The target was a DUF4359 domain-containing protein from Rhodothermus, or possibly one domain of it. The binding site lay across a largely hydrophobic helical surface and the strands and loops beside it.

The target sequence was: MRIGLVLLLTVAGVLYLYNPKPRAFEEYVRNRAAEHLQQELGSSAVGRAFADAGADLAAVLARKAARRDNYYLWSIYTVDPDGDDGEKDYWRFLGIGGQFFLIERPVR

The starting binder, a nanobody of 116 residues, was: QVQLVESGGGLVQPGGRLRLSCAASGFPFNYGIMQWYRQSPGTERELVAAILIVTGRTDYGDSVKGRFTISRDNAKTTVYLEMNSLKPEDTATYYCSAFQLFARYWGRGTQVTVSS

Folding the sequences together gives this model.
Amino acid sequence: MRIGLVLLLTVAGVLYLYNPKPRAFEEYVRNRAAEHLQQELGSSAVGRAFADAGADLAAVLARKAARRDNYYLWSIYTVDPDGDDGEKDYWRFLGIGGQFFLIERPVR
Amino acid sequence: QVQLVESGGGLVQPGGRLRLSCAASGFPFNYGIMQWYRQSPGTERELVAAILIVTGRTDYGDSVKGRFTISRDNAKTTVYLEMNSLKPEDTATYYCSAFQLFARYWGRGTQVTVSS
């Protein structure tokens, strides 16, 4: 009984502390976009600089267009770049344990 | 939904010029990274030019640098590729591409043929 309660409270406390905040999401988007663009633009110094600029733009989009639903132990980040809810053109991410996972992508 | 419509392809003689257009819709154009790619049969798709729409910054593939120019018209949400001093090796299908967040979108392509 007491060991189970201690483990539950410990796990909850850890998840609460590692519930990733909006700045962590922006950095996640930046890094993932940079990886994607690096793959497409190659490894040249010019290509890397352009990929970095594009990654910064993706992070700005994530900051301006993302909505966080905070569930205390985890969060859901929804990115809807055009704000038009007539189409399913948004991304949804689970933020948990300091990490992010894509859970829903635009329907097309 | 993202739509990319290329136009302006055709047949041209060596040393000639063409202007390709890509009309874009379905995403916030100012946050887009727009690119031109080309592909000849039996080859991998090659990056030709890229433009960061919000700043106008550009980058070019080595084989076209100095001959091709990418530009944008934000009012028309359109990207252009002006191709000068065309060579037979520029013969390919040219594709407009948009990068948004983690997704890349492609147009249908337009054929450019450089031949005597």

Residues were numbered sequentially along each chain, without an antibody numbering scheme. Nothing was measured in the laboratory: every structure and outcome was computed. At the start, the binder's CDR2 lay over target V46, F50 and L57, its CDR1 touched L37, F50, G54, L61 and P81, and its CDR3 reached from H36 and E40 to V79, W91 and F93.

The first candidate carried L52S in CDR2 and L101I in CDR3, and its predicted effect was to reduce binding relative to the start. Binder L52 had rested on target F50 and L57, and L101 on V79 and W91. Serine offers little nonpolar surface and isoleucine branches close to the backbone, so either could have loosened the fit, but the variant could not be placed reliably on the target.

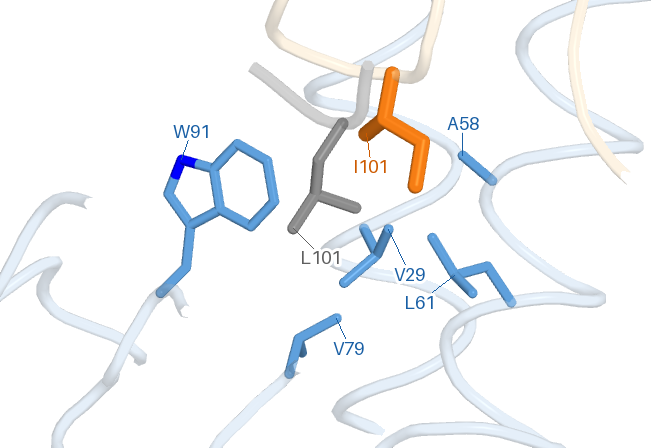
L101I is shown near target V29, A58, L61, V79 and W91, with the old side chain gray, the new one orange and the target's residues blue. In every panel, a dashed line is a polar contact in that particular model; the discussion ignores those that don't recur across predictions.

After A50T in CDR2 and L101F in CDR3, the binder showed a large predicted gain in affinity. Binder T50 touched target F50, as the alanine had. Binder F101, however, kept the leucine's contacts with target V79 and W91 and added V29, A58, L61 and F93. The ring appeared to fill a hydrophobic pocket between helices and strands, a plausible source of the gain, although the mutations were not separated. Both were carried forward.

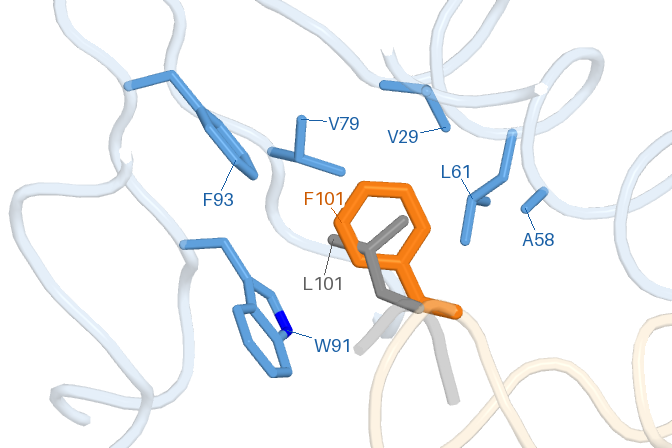
L101F is shown among target V29, A58, L61, V79, W91 and F93.

With T58I in CDR2 and R104S in CDR3, the candidate was predicted to outperform the best design so far. Binder position 58 only grazed target F50 with either residue. At binder position 104, a salt bridge to target E40 gave way to hydrogen bonds with both H36 and E40, while framework Y37 gained a hydrogen bond to the E40 backbone. A short hydroxyl side chain may have let the binder settle better against this polar patch. Both mutations were kept.

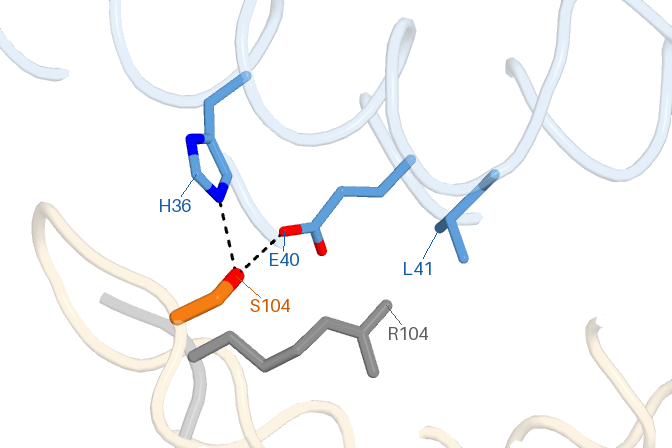
R104S is shown beside target H36, E40 and L41.

Predicted affinity following Q100N and F102L, both in CDR3, turned out higher. Binder position 100 remained at the margin of target L61 and P81. Binder L102 retained the phenylalanine's contacts with target V29, R32, W91 and F93, exchanging Y28 for A33. Leucine may have fitted more easily beside the binder's F101, though such similar contacts explained little. This candidate became the best design so far.

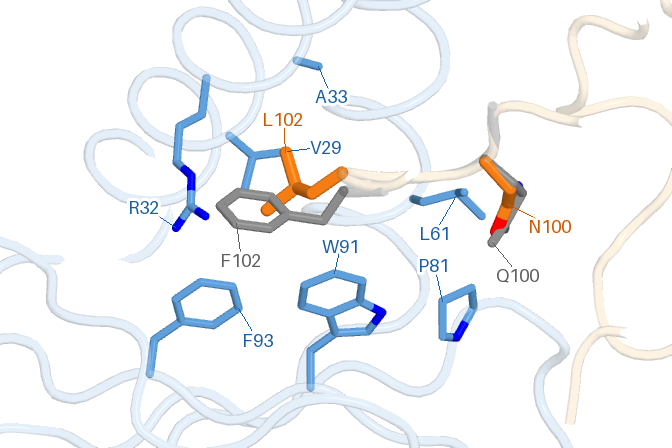
F102L and Q100N are shown with target V29, R32, A33, L61, P81, W91 and F93.

The modelled effect of Y31D in CDR1 with R57M in CDR2 was to reduce binding sharply. Binder Y31 had covered target L57, V60 and L61, whereas aspartate hardly reached this patch, and binder F101 shifted away from target V29, A62 and V79. Binder M57 kept the arginine's contact with target F50. Replacing a broad ring with a short, charged group beside nonpolar residues seemed the likelier cause.

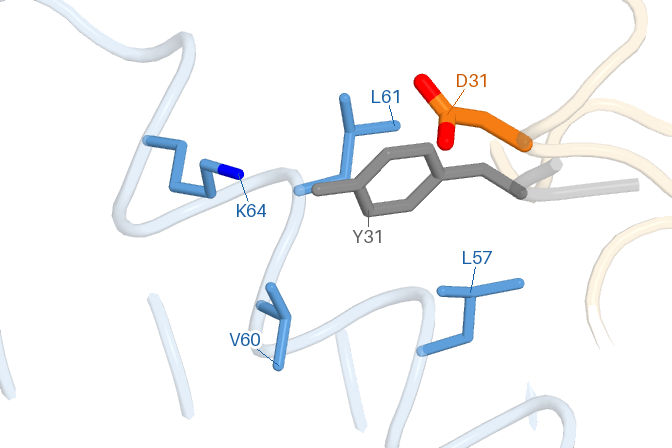
Y31D is shown against target L57, V60, L61 and K64.

After Y31R and F101L, the binder showed a large predicted loss in affinity, and no dependable bound structure emerged. The pair removed both the ring covering target L57, V60 and L61 and the ring in the pocket by V79 and W91. Leucine had been accommodated at binder position 101 in the starting design, but with a much smaller reach.

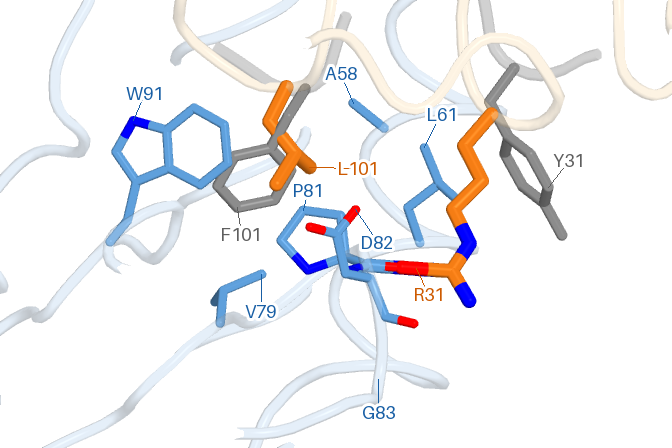
F101L and Y31R are shown with target A58, L61, V79, P81, D82 and W91.

The candidate with I33G in CDR1 and L102G in CDR3 was predicted to fall far short of the best design so far. Binder I33 had lain against target L37 and F50, and L102 against V29, R32, A33, W91 and F93. Glycine would remove that packing and make both loops more flexible, which may explain why the binding mode became uncertain.

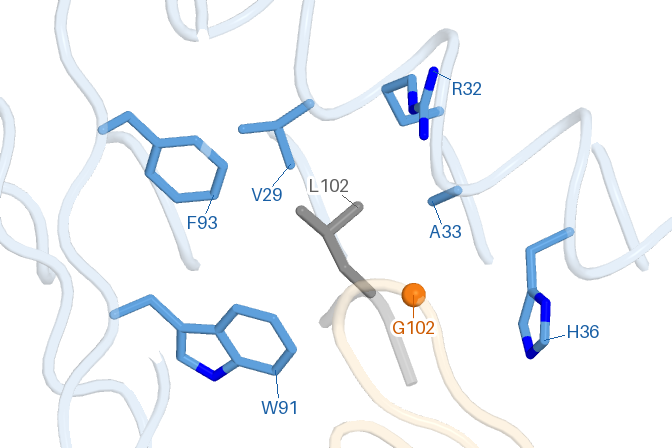
L102G is shown beside target V29, R32, A33, H36, W91 and F93.

Computed affinity following T50A and S104L turned out much lower. Binder A50 still touched target F50, but the neighbouring binder L52 no longer did. Binder L104 leaned on target E40 without the serine's hydrogen bonds to H36 and E40, and a new bond from the binder's L102 backbone to H36 apparently did not compensate. Both the looser hold on target F50 and the nonpolar group beside a carboxylate could have contributed.

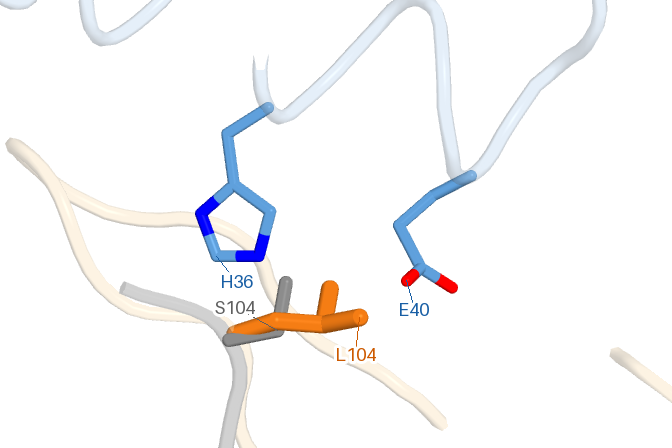
S104L is shown next to target H36 and E40.

Together, F101D and A103D in CDR3 were predicted to weaken binding greatly. Binder F101 had occupied the hydrophobic pocket, and A103 had touched target W91. The variant's position was unresolved, but burying carboxylates there would probably strip them of water without supplying suitable partners.

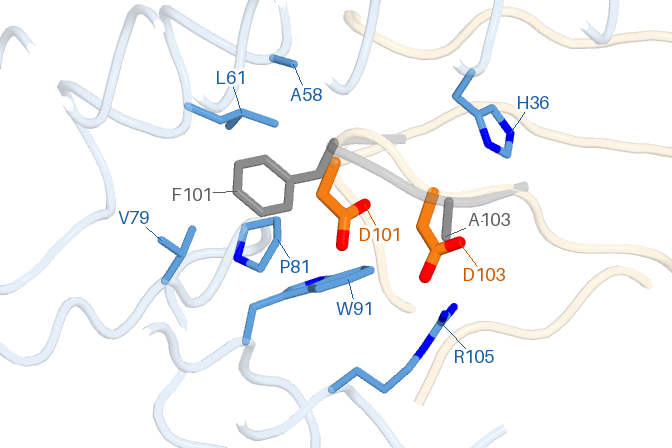
F101D and A103D, laid onto the earlier design's pose, are shown with target H36, L61, V79, P81, W91 and R105.

After Q35L in CDR1 and F101Y, predicted affinity dropped steeply, and the complex could not be modelled with confidence. Binder Q35 had only brushed target E40 and L41, whereas F101 was surrounded by nonpolar side chains. Tyrosine adds just a hydroxyl, so the pocket may have lacked room or a hydrogen-bond partner for it, although a cost from Q35L could not be excluded.

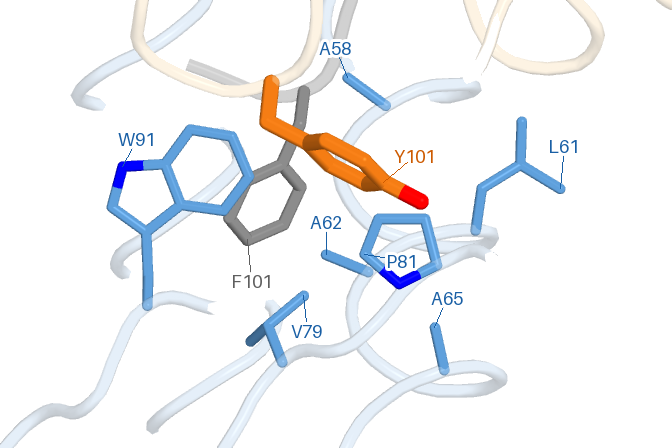
F101Y is shown among target A58, L61, A62, A65, V79, P81 and W91.

With Y31L and S104L, the binder was predicted to underperform the best design so far. Binder L31 kept target L61 but lost L57 and V60, suggesting that hydrophobicity alone did not replace the tyrosine's breadth. Binder L104 again gave up the hydrogen bonds to target H36 and E40. The loss was smaller than when S104L accompanied T50A, which suggested that T50A was more costly than Y31L.

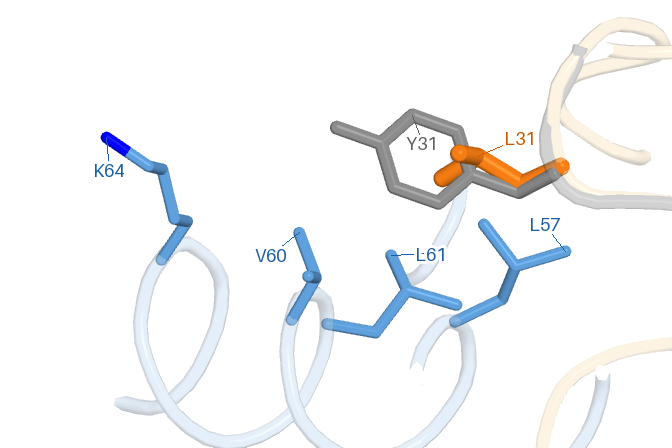
Y31L is shown against target L57, V60, L61 and K64.

Predicted affinity following P28E in CDR1 and F99S in CDR3 was much lower. Binder P28 had rested on target P81 and D82, while glutamate scarcely met D82 and brought a like charge towards it. Binder F99 had spanned target A33, H36 and L37, but serine only skimmed L37. Binder Y31, F101 and L102 also lost contacts, so the disturbance seemed to spread.

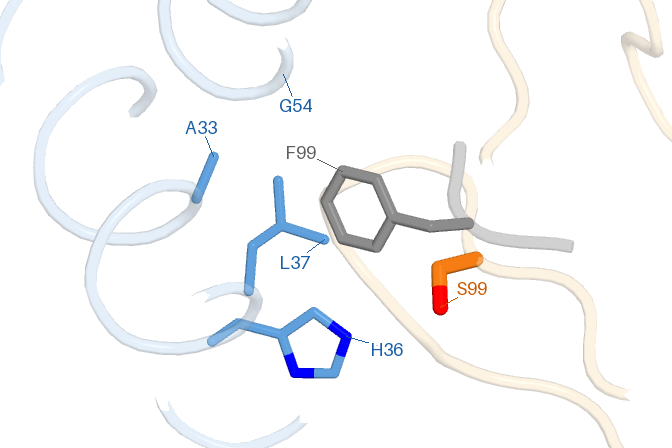
F99S is shown near target A33, H36, L37 and G54.

The computed effect of Y31V with F99V was a large reduction in binding. Binder V31 made only a glancing contact with target L57, and V99 touched L37 and E40 but lost A33 and H36. Valine, although nonpolar, was probably too short to cover the helical surface as the rings had.

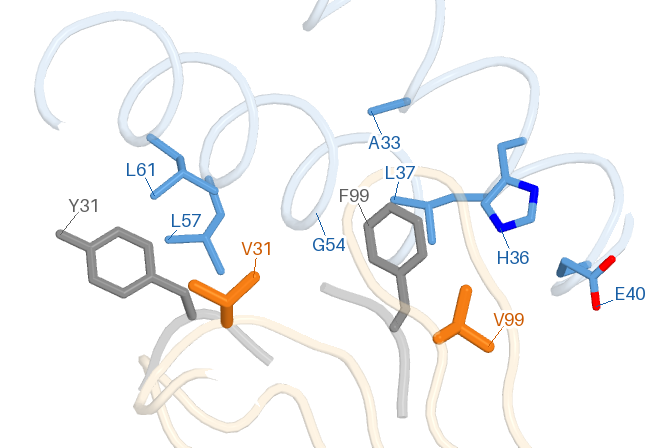
F99V and Y31V are shown with target A33, H36, L37, E40, L57 and L61.

After L52V and F101V, the binder showed a large predicted loss in affinity and had no well-defined position on the target. Binder L52 had reached target F50 and A53, and F101 had extended to V79, W91 and F93. Both mutations preserved hydrophobicity while shortening the side chain, again suggesting that size and shape mattered.

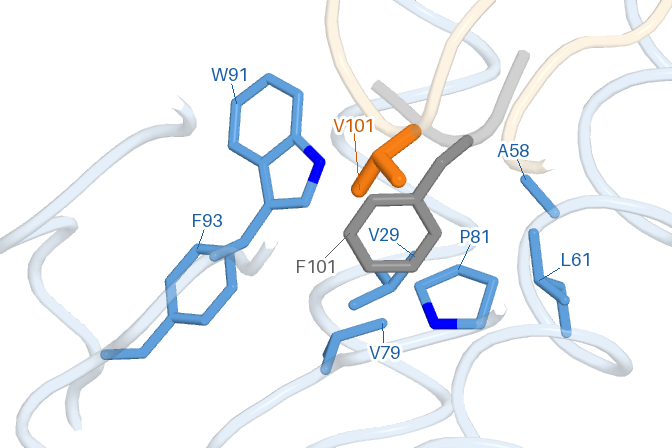
F101V is shown among target V29, A58, L61, V79, P81, W91 and F93.

The candidate with D59N in CDR2 and F99N was predicted to perform far below the best design so far. Binder N59 kept the aspartate's contacts with target V46 and F50. Binder N99 hydrogen-bonded to target H36 and touched L37, but lost A33, while binder F101 and L102 lost target A62 and V29, respectively. A new hydrogen bond seemed a poor substitute for the ring's packing.

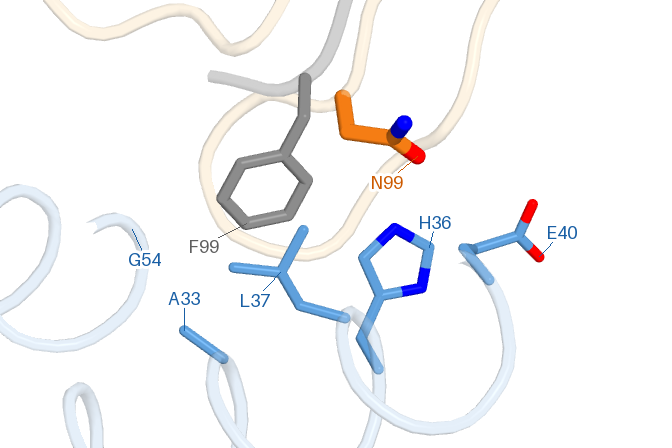
F99N is shown beside target A33, H36, L37, E40 and G54.

Modelled affinity following I58M in CDR2 and Y105M in CDR3 turned out lower. Binder position 58 stayed at the fringe of target F50. Binder Y105 had hardly touched target W91, and methionine lay on R108 instead, while binder L102 lost target V29. These modest changes did not clearly explain the result.

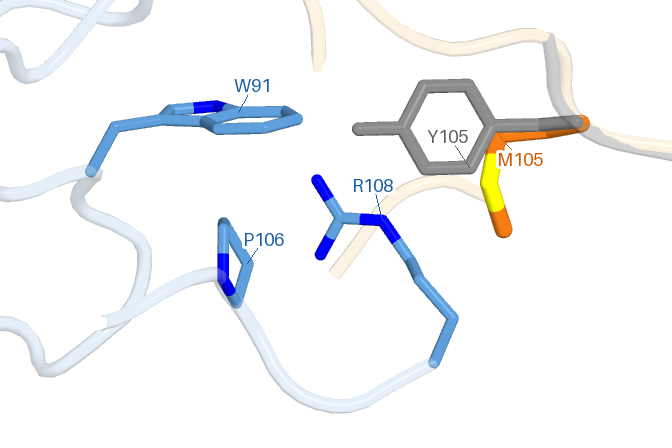
Y105M is shown with target W91, P106 and R108.

The predicted effect of I51L and L52D, both in CDR2, was to reduce binding greatly. Binder position 51 remained peripheral. Binder D52 still met target F50 but lost A53, and binder I33 lost target L37, although some contacts formed elsewhere. A carboxylate against the target's aromatic ring was the more plausible liability.

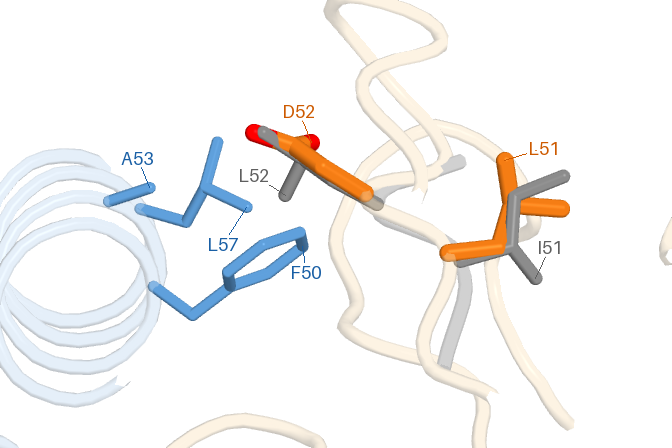
L52D and I51L are shown against target F50, A53 and L57.

After T50K and L102Q, predicted affinity fell a long way, with no reliable bound arrangement. Binder T50 had sat against target F50, and L102 among V29, R32, A33, W91 and F93. A long, charged lysine and a polar glutamine were probably ill suited to these mostly nonpolar surroundings.

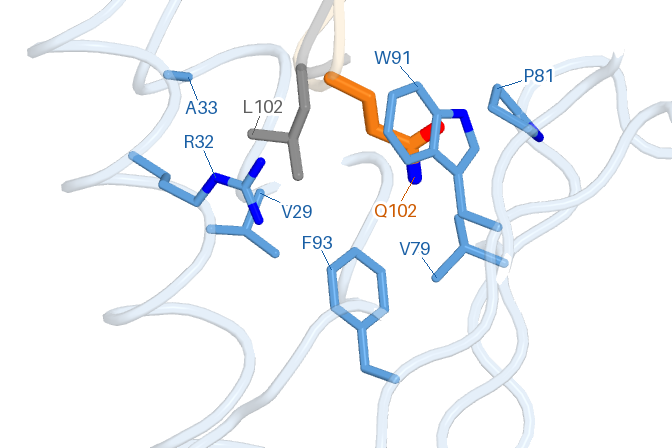
L102Q, laid onto the earlier design's pose, is shown with target V29, R32, A33, W91 and F93.

The best design overall was therefore the fourth candidate, which had accumulated A50T, T58I, Q100N, L101F, F102L and R104S. It was predicted to bind far better than the start, with a confidently modelled interface.

Its sequence was: QVQLVESGGGLVQPGGRLRLSCAASGFPFNYGIMQWYRQSPGTERELVATILIVTGRIDYGDSVKGRFTISRDNAKTTVYLEMNSLKPEDTATYYCSAFNFLASYWGRGTQVTVSS

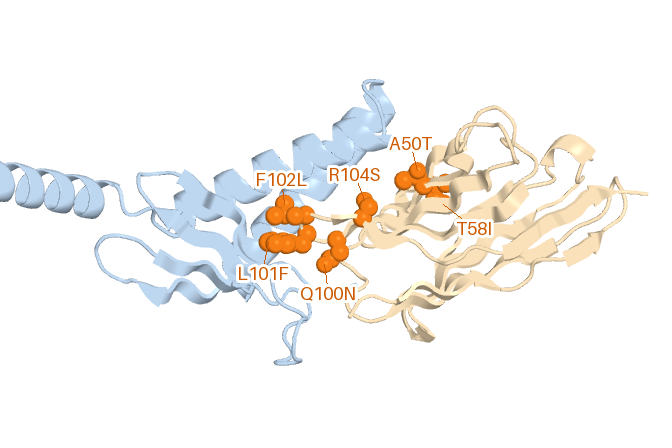
The whole final complex is shown with the target pale blue, the binder pale orange and the side chains that differ from the start as orange spheres.

Because mutations came in pairs, preferences at single positions remained inferences. The predictions favored, above all, phenylalanine at binder position 101, in the pocket lined by target V29, A58, L61, A62, V79, P81, W91 and F93, with leucine beside it at 102. They favored broad rings at binder positions 31 and 99, covering target L57, V60 and L61 and target A33, H36 and L37, respectively. Around target F50 they favored the binder's I33, T50 and L52, and at the polar patch of H36 and E40, a small hydrogen-bonding residue such as serine at binder position 104. They disfavored charged or polar replacements for the hydrophobic anchors, shorter side chains in place of the rings at 31, 99 and 101, and probably even an added hydroxyl in the pocket.